Scientist: This site on the protein deglycase DJ-1 crowds acidic and basic side chains around glycine-rich loops. How can an antibody pair those charges and satisfy the exposed backbone?

The target: MQSNRVHYDAVILPGGLGGSNNLAKSSKVKEILQEQEKSGRIIGAICAAPTALHAHGIAKGKTVTSHPSVKDKLDGYTYSEERVVRDGNLITSRGPGTAFEFGIELVRAVRGDDGEAEKLAGPMLIK

The starting antibody Fv, numbered sequentially along each chain: VH: QVQLQQSGAELVRPGTSVKMSCKAAGYNSLNYRLGWIKQRPGHGLEWIGDIFLRRGKLNYNEKFKVKATLTADTSSVTAYMQLSSLTSEDSAIYYCTRSNYKGIDYWGQGTLVTVSA VL: DIVMTQSPSSLAMSVGQKVTLSCKSSQSLLSEIFRRNYLAWYQQKPGQSPKMLVYFASKRHSGVPDRFIGSGSGTDFTLTISSVQAEDLADYFCQQYFTYPYTFGAGTKLELK

In silico complex, binder last:
């Protein structure tokens, strides 16, 4: 039986402490992230949302960033303070002040435009 | 360990074409580009182009756009390069490469092409 | 196209010596958006394929010994081998991947003796 689910080009976890806590508790989010990791497709998490990756054991050992206020909740990852951090298929960023750079990195990864350092992607369409 | 297995050496005559292949083994990512680099003694390394496997997006060095044709078969994770109208200047080792935002992280073993009258 | 100029073209060194290789680009390789330098270093031992040593100018690729140190920004980059070992006999190439077409330096040949 092959997967009968839609494969997402990217799965993006939005920020917010309350929202991140809800994502961390959701078994459906865990399933989606595990399938994304298995297929090697893009996972994005910004601000507090990397804590949901931690809660679900996703991408252990990879380099991540986050909002500074949750840095100490990311044991098991290599922490970076760069504005946008990409490690393979995982893209993380710090908060609203870095959201534009985060979005550009995501779209470039999905479209295959990451071969040019400053190519800006068009409107994001993730499927 | 990612392995890029290239097709074997080719001895061909001027004016003909040659098609070589590169198969990724242990490779499971659709987010990489498979590309080709030419190496000749005295001429260094020249990037020919690449193909983004997930979407079939082609990027060519304009210098090679007529000489080389890049294709891929995503189901077998195999990239192909055809060189046309061969001359002695096309005698080289051609490397298959895998790349992403970090540059070229893996190189195949190379395919030697010798163009001899 | 971005021209990559390497120097010296060759040098001979004894084991244990410090080696510094230069690579200069005809335009900046620094992304303003991501604050990264799109410059890589590759090692090619005789009869072998190239292998990545450094990406983003200064980040060592997985498994690369600590003696290989990439540095520089913008247009001026260096690769330093802090204490040359016998197995470091190779050609060394810098490459920009800032924009298409990707281009390489002409290489530096490192010989022991």
């Amino acid at each position: 039986m092959q997967s009968n689910r839609v494969h997402y080009d990217a799965v993006i976890l939005p920020g917010g402490l309350g929202g991140s806590n809800n994502l961390a508790k959701s078994s459906k989010v865990k399933e989606i992230l595990q399938e994304q990791e298995k297929s090697g497709r893009i996972i994005g998490a910004i601000c507090a949302a990397p804590t949901a990756l931690h809660a679900h054991g996703i991408a252990k050992g990879k380099t991540v960033t986050s909002h500074p206020s949750v840095k100490d909740k990311l044991d098991g990852y290599t922490y970076s303070e760069e504005r946008v951090v990409r490690d393979g298929n995982l893209i993380t960023s710090r908060g609203p002040g870095t959201a534009f750079e985060f979005g550009i990195e995501l779209v470039r990864a999905v479209r295959g435009d990451d071969g040019e350092a400053e190519k800006l992607a068009g409107p994001m369409l993730i499927k | 360990q990612v392995q890029l297995q290239q097709s074997g050496a080719e001895l061909v005559r001027p004016g003909t074409s040659v098609k070589m292949s590169c198969k990724a083994a242990g490779y499971n990512s659709l987010n990489y580009r498979l590309g080709w680099i030419k190496q000749r003694p005295g001429h260094g390394l020249e990037w020919i182009g690449d193909i983004f496997l997930r979407r079939g997006k082609l990027n060519y060095n304009e210098k090679f756009k007529v000489k080389a044709t890049l294709t891929a078969d995503t189901s077998s994770v195999t990239a192909y390069m055809q060189l046309s109208s061969l001359t002695s200047e096309d005698s080289a080792i051609y490397y298959c490469t895998r790349s992403n935002y970090k540059g070229i992280d893996y190189w195949g073993q190379g395919t030697l092409v010798t163009v001899s009258a | 196209d971005i021209v990559m100029t390497q120097s010296p073209s060759s040098l001979a060194m004894s084991v244990g010596q410090k080696v510094t290789l230069s690579c200069k680009s005809s335009q900046s390789l620094l992304s303003e958006i991501f604050r990264r330098n799109y410059l890589a270093w590759y090692q090619q031992k005789p009869g072998q394929s190239p292998k990545m040593l450094v990406y983003f100018a200064s980040k060592r690729h997985s498994g690369v010994p600590d003696r290989f140190i990439g540095s520089g920004s913008g247009t001026d980059f260096t690769l330093t081998i802090s204490s040359v070992q016998a197995e470091d006999l190779a050609d060394y190439f810098c490459q920009q991947y800032f924009t298409y077409p990707y281009t390489f330096g002409a290489g530096t040949k490192l010989e022991l003796k």

Colleague: Every structure and outcome here is computed, and none has been measured.

Scientist: Heavy-chain Asn28, in CDR-H1, has no steady contact. Does N28D gain or lose affinity?

Colleague: Neither, as predicted. Asp28 rests against target Gly88 and hydrogen-bonds to the Asn89 backbone, but the starting design remains the current lead.

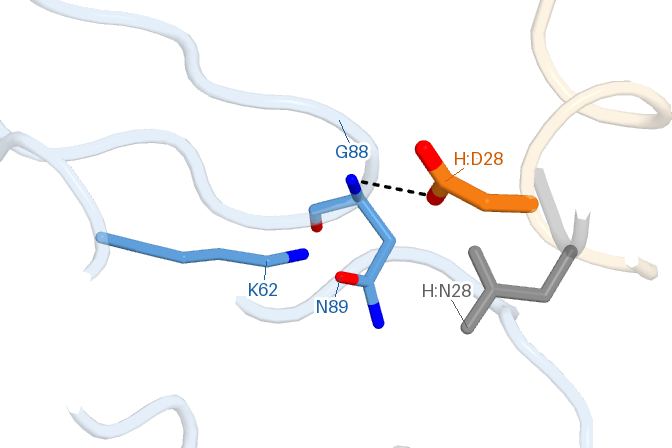
Heavy-chain N28D near target Gly88 and Asn89, with the old binder overlaid on the new pose, the old side chain gray, the new orange and target residues blue. In every panel, a dashed line is a polar contact in that particular model; a bond that most other predictions lack is treated as absent in the text.

Scientist: Take heavy-chain L30Y/K57N/Y101R with light-chain Y38F. Leu30 is free, Lys57 pairs with target Asp113, Tyr101 hydrogen-bonds to the target's Arg86 and Gly88 backbone, and Tyr38 touches target Ala117. What happens to binding?

Colleague: Predicted binding decreases. Arg101 pairs with target Glu105, but the tyrosine's backbone bonds and the Asp113 salt bridge disappear, which may outweigh that gain.

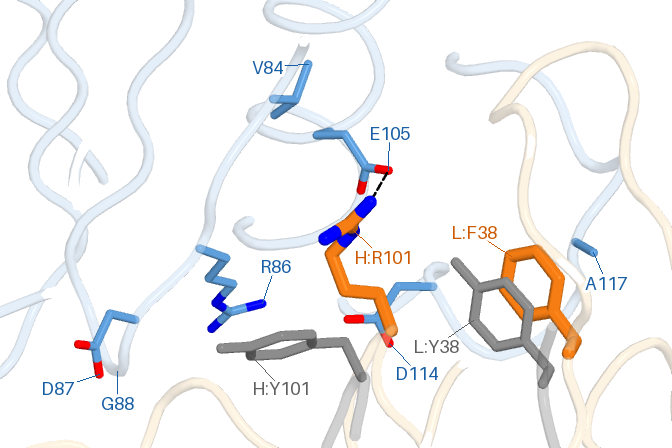
Heavy-chain Y101R and light-chain Y38F near target Arg86, Glu105 and Ala117.

Scientist: Heavy-chain Phe52, in CDR-H2, lies against target Arg111 and Gly112. Will F52D engage more strongly?

Colleague: No, about as strongly in the model. Asp52 only grazes Gly112, while heavy-chain Arg55 finds new backbone partners, perhaps compensating.

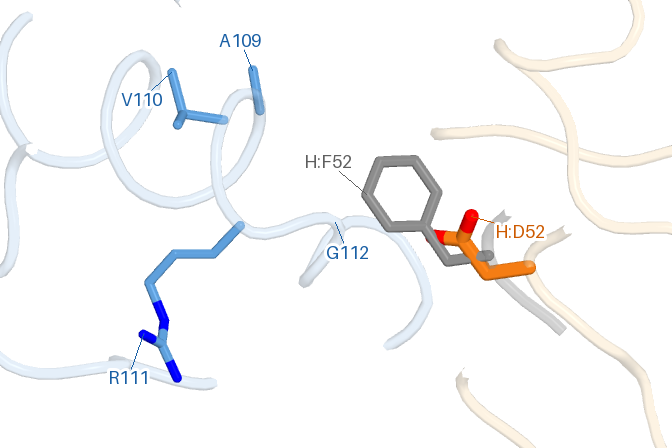
Heavy-chain F52D near target Arg111 and Gly112.

Scientist: Consider heavy-chain S29A with light-chain S31K/F98W/Y102W. Ser29 is free, Ser31 brushes target Ala117 and Glu118, and Phe98 and Tyr102 bond to the target's Ala117 and Gly115 backbone, respectively. Gain or loss?

Colleague: Seemingly a wash, by prediction. The pose shifts and neither tryptophan keeps steady contact, but Lys31 pairs with target Glu118, possibly offsetting that.

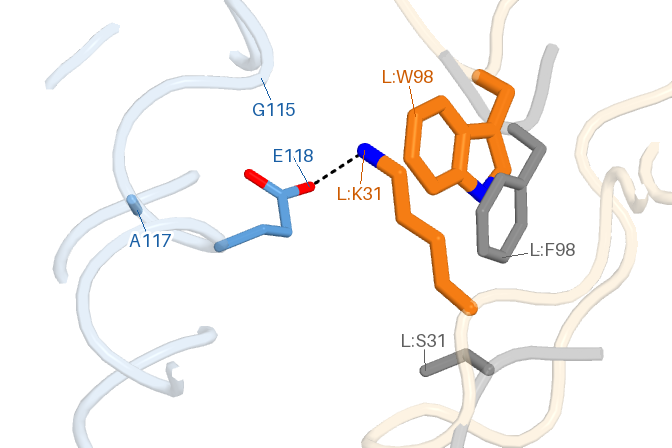
Light-chain F98W/S31K near target Gly115, Ala117 and Glu118.

Scientist: Does light-chain S31H, at that lightly touching CDR-L1 serine, gain or lose affinity?

Colleague: It loses predicted affinity. His31 bonds to the target's Ala117 and Ala121 backbone, yet light-chain Glu32 and Thr99 lose their hydrogen bonds. The ring may unsettle its neighbors.

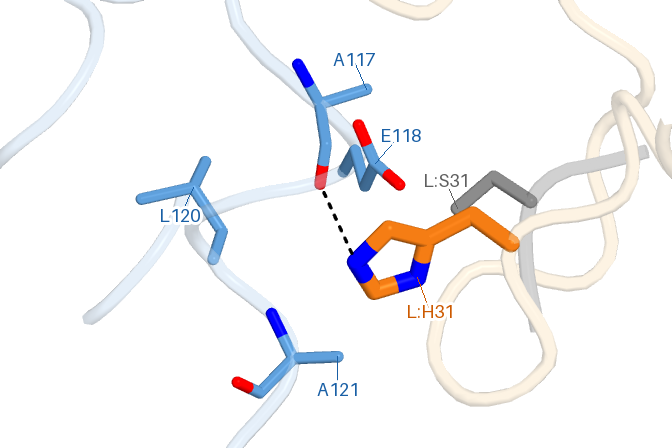
Light-chain S31H near target Ala117, Leu120 and Ala121.

Scientist: Now heavy-chain N31R/R55P with light-chain I33L/F34I. Asn31 bonds to target Gly40, Arg55 pairs with target Asp9, Ile33 skims the surface, and Phe34 leans on target Glu105 and Arg108. What does binding do?

Colleague: Predicted binding falls sharply, with no reliable pose to interpret. Proline might distort CDR-H2, or Arg31 might repel target Arg41, but both are conjecture.

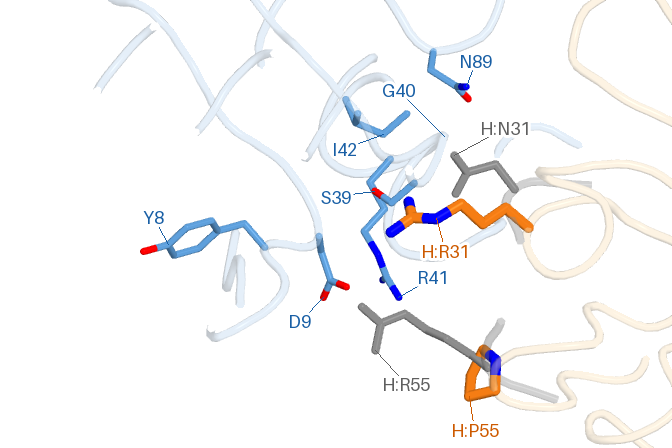
Heavy-chain N31R/R55P overlaid on the earlier pose, near target Asp9, Gly40 and Arg41.

Scientist: Will heavy-chain Y101D with light-chain L30S/R36D/Y38R engage more strongly? Tyr101 sits against target Arg86, Leu30 grazes target Glu118, Arg36 pairs with target Glu105, and Tyr38 touches target Ala117.

Colleague: No, less strongly in the model. Asp36 loses the salt bridge, Asp101 approaches target Glu105, and Arg38 approaches target Arg108. Like charges probably repel.

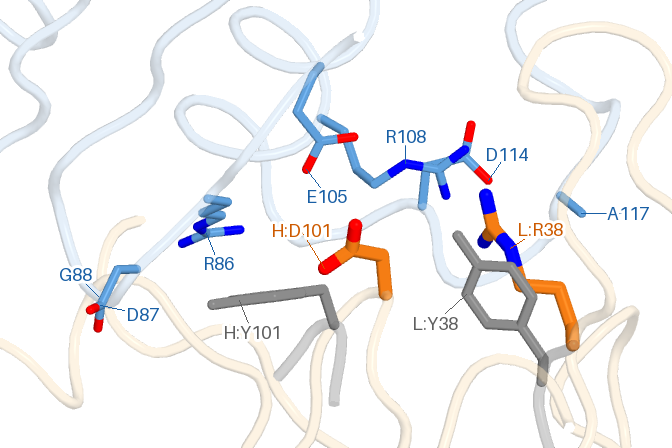
Heavy-chain Y101D and light-chain Y38R near target Arg86, Glu105 and Arg108.

Scientist: Is heavy-chain N28D/N31F with light-chain E32N/Y100L a gain or a loss? Asn28 is free, Asn31 bonds to target Gly40, Glu32 has a backbone bond with target Glu118, and Tyr100 covers target Gly115 and Glu116.

Colleague: A predicted gain, and this variant becomes the current lead. Phe31 nestles against target Asp9, Arg41, Ile42 and Val110, Asp28 meets Gly40, and Leu100 still touches Glu116. Asn32 keeps the backbone bond without a negative charge beside Glu118. Added burial and reduced repulsion could both help, but only N28D has appeared alone, to no clear effect.

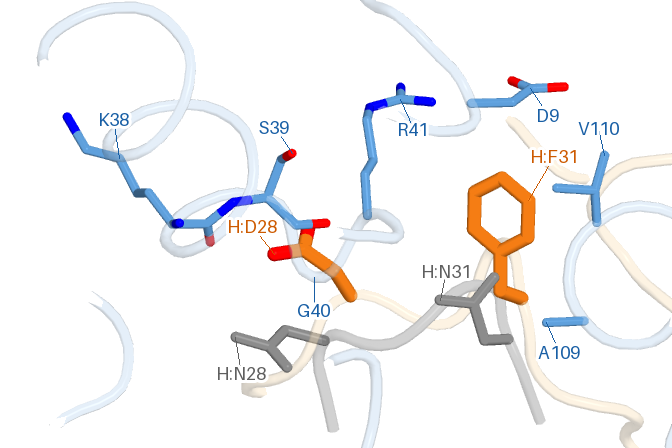
Heavy-chain N31F/N28D near target Asp9, Gly40, Arg41 and Val110.

Scientist: Heavy-chain Asn100, in CDR-H3, just brushes target Asp114. Does N100Q gain or lose affinity?

Colleague: It gains predicted affinity and joins the current lead. Gln100 lies against target Arg86 and Gly88, hydrogen-bonding to the Gly88 backbone and to Asn89. The extra methylene probably brings its amide within reach.

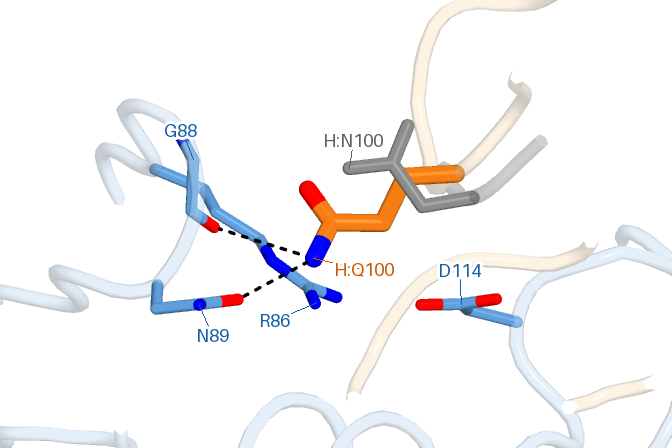
Heavy-chain N100Q near target Arg86, Gly88 and Asn89.

Scientist: Take heavy-chain Y32V/Y101V with light-chain Y38L/Y97W. On the target, Tyr32 grazes Gly88, Tyr101 holds Arg86, Tyr38 touches Ala117, and Tyr97 skims Gly115. What happens to binding?

Colleague: Predicted binding drops steeply. Val101 contacts target Asp114 instead of Arg86, and heavy-chain Asp28 and Gln100 lose their bonds to target Asn89. The tyrosines may support that network, though their roles are inseparable here.

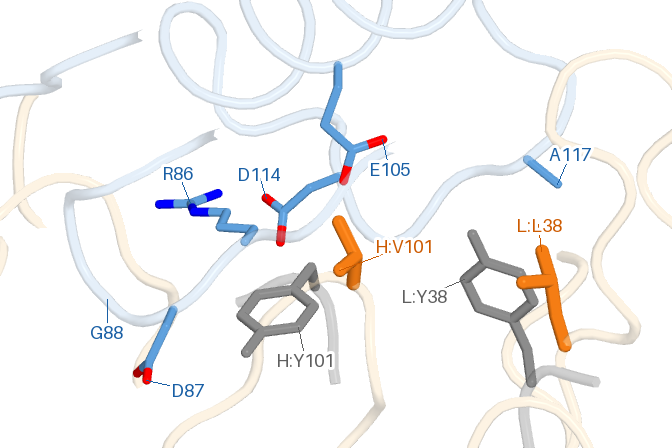
Heavy-chain Y101V and light-chain Y38L near target Arg86, Asp114 and Ala117.

Scientist: Light-chain His61, in CDR-L2, makes no lasting contact. Will H61D strengthen engagement?

Colleague: No, modelled strength is about the same. Asp61 also stays clear of the target, presumably too distant to matter.

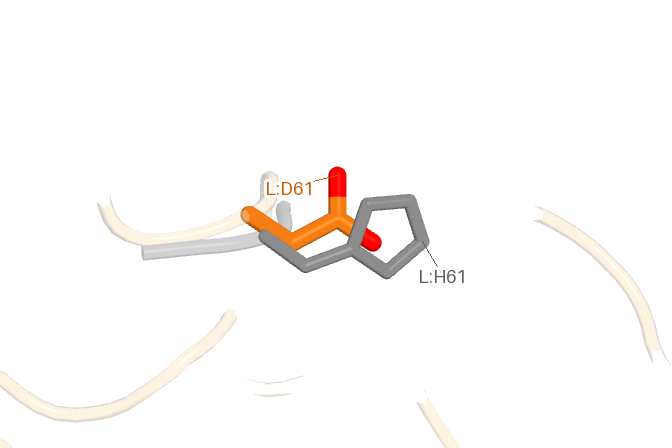
Light-chain H61D, with no target residue close enough to draw.

Scientist: Consider heavy-chain R33H/Y101L with light-chain I33Y/R36W. Arg33 and Arg36 pair with target Asp114 and Glu105, respectively, Tyr101 holds target Arg86, and Ile33 touches target Leu120. Gain or loss?

Colleague: Seemingly a loss, by prediction. The pose shifts, with Tyr33 and Trp36 settling against target Glu118. Both salt bridges vanish, as does heavy-chain Lys57's, and the new packing apparently cannot compensate.

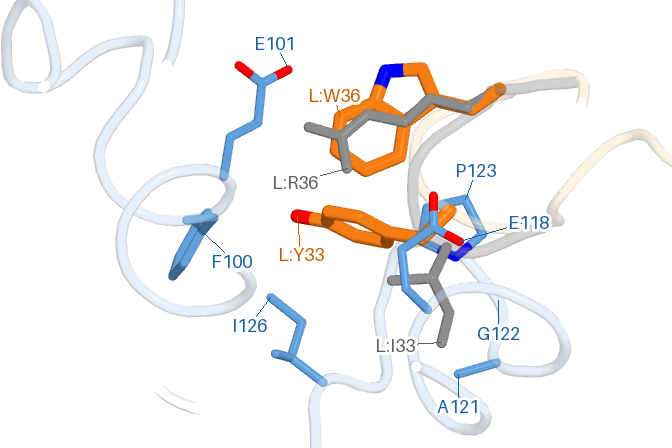
Light-chain I33Y/R36W near target Glu101, Glu118 and Pro123, with the old binder overlaid on the new pose.

Scientist: Does heavy-chain R55V/K57E/Y101K with light-chain Y102N gain or lose affinity? The old residues engage target Asp9, Asp113, Arg86 and Gly115, respectively.

Colleague: It loses a great deal of predicted affinity, and no dependable pose emerges. Glu57 could repel target Asp113 and Lys101 could repel target Arg86, but no contacts confirm this.

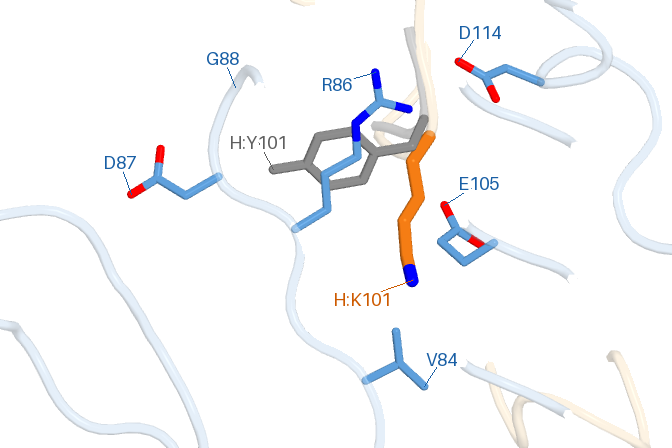
Heavy-chain Y101K near target Arg86, Gly88 and Glu105.

Scientist: Heavy-chain Arg55 pairs with target Asp9 and bonds to the Val110 backbone. What does R55N do to binding?

Colleague: Predicted binding stays put, so the current lead stands. Asn55 merely brushes target Arg111. The salt bridge seems dispensable, so its loss alone probably doesn't explain the R55P and R55V variants.

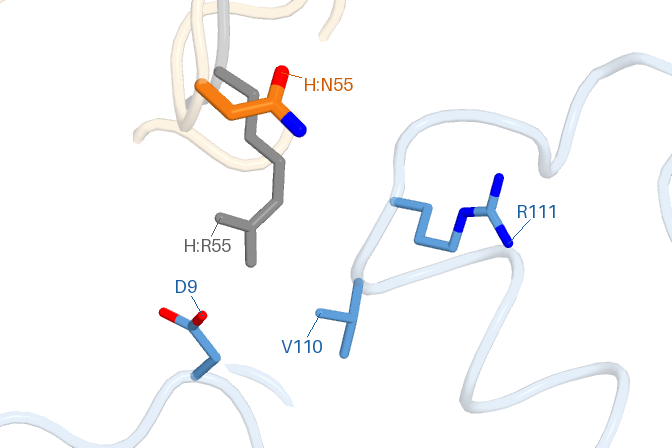
Heavy-chain R55N near target Asp9, Val110 and Arg111.

Scientist: Which design is best overall, and what does this target want?

Colleague: Heavy-chain N28D/N31F/N100Q with light-chain E32N/Y100L, predicted to bind far better than the start: VH: QVQLQQSGAELVRPGTSVKMSCKAAGYDSLFYRLGWIKQRPGHGLEWIGDIFLRRGKLNYNEKFKVKATLTADTSSVTAYMQLSSLTSEDSAIYYCTRSQYKGIDYWGQGTLVTVSA VL: DIVMTQSPSSLAMSVGQKVTLSCKSSQSLLSNIFRRNYLAWYQQKPGQSPKMLVYFASKRHSGVPDRFIGSGSGTDFTLTISSVQAEDLADYFCQQYFTLPYTFGAGTKLELK

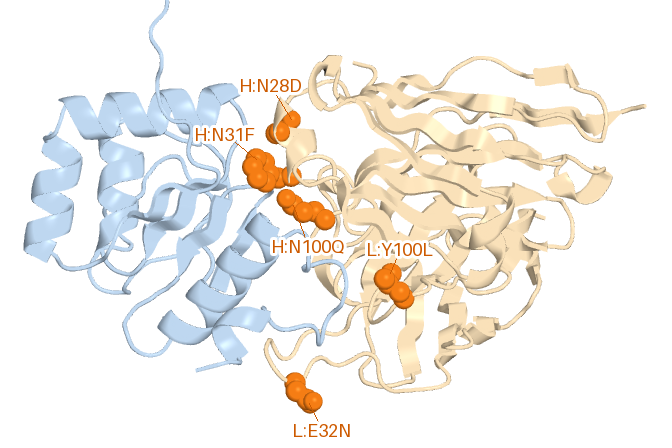
The final complex, with the target pale blue, the binder pale orange and substituted side chains as orange spheres.

Colleague: The predictions favor glutamine at heavy-chain 100, reaching target Gly88 and Asn89, the only substitution that helps on its own. They also favor, as a group, heavy-chain Asp28 and an aromatic Phe31 by target Gly40 to Ile42, with neutral light-chain Asn32 and Leu100 by target Glu118 and Glu116.

They support keeping heavy-chain Tyr101 against target Arg86, since every variant replacing it fares worse, though always with other substitutions. More tentatively, they favor positive charges at heavy-chain 33 and 57 and light-chain 36, facing target Asp114, Asp113 and Glu105. Heavy-chain 52 and 55 and light-chain 61 each tolerate a change. They disfavor histidine at light-chain 31 and combinations that put like charges beside target Glu105 and Arg108.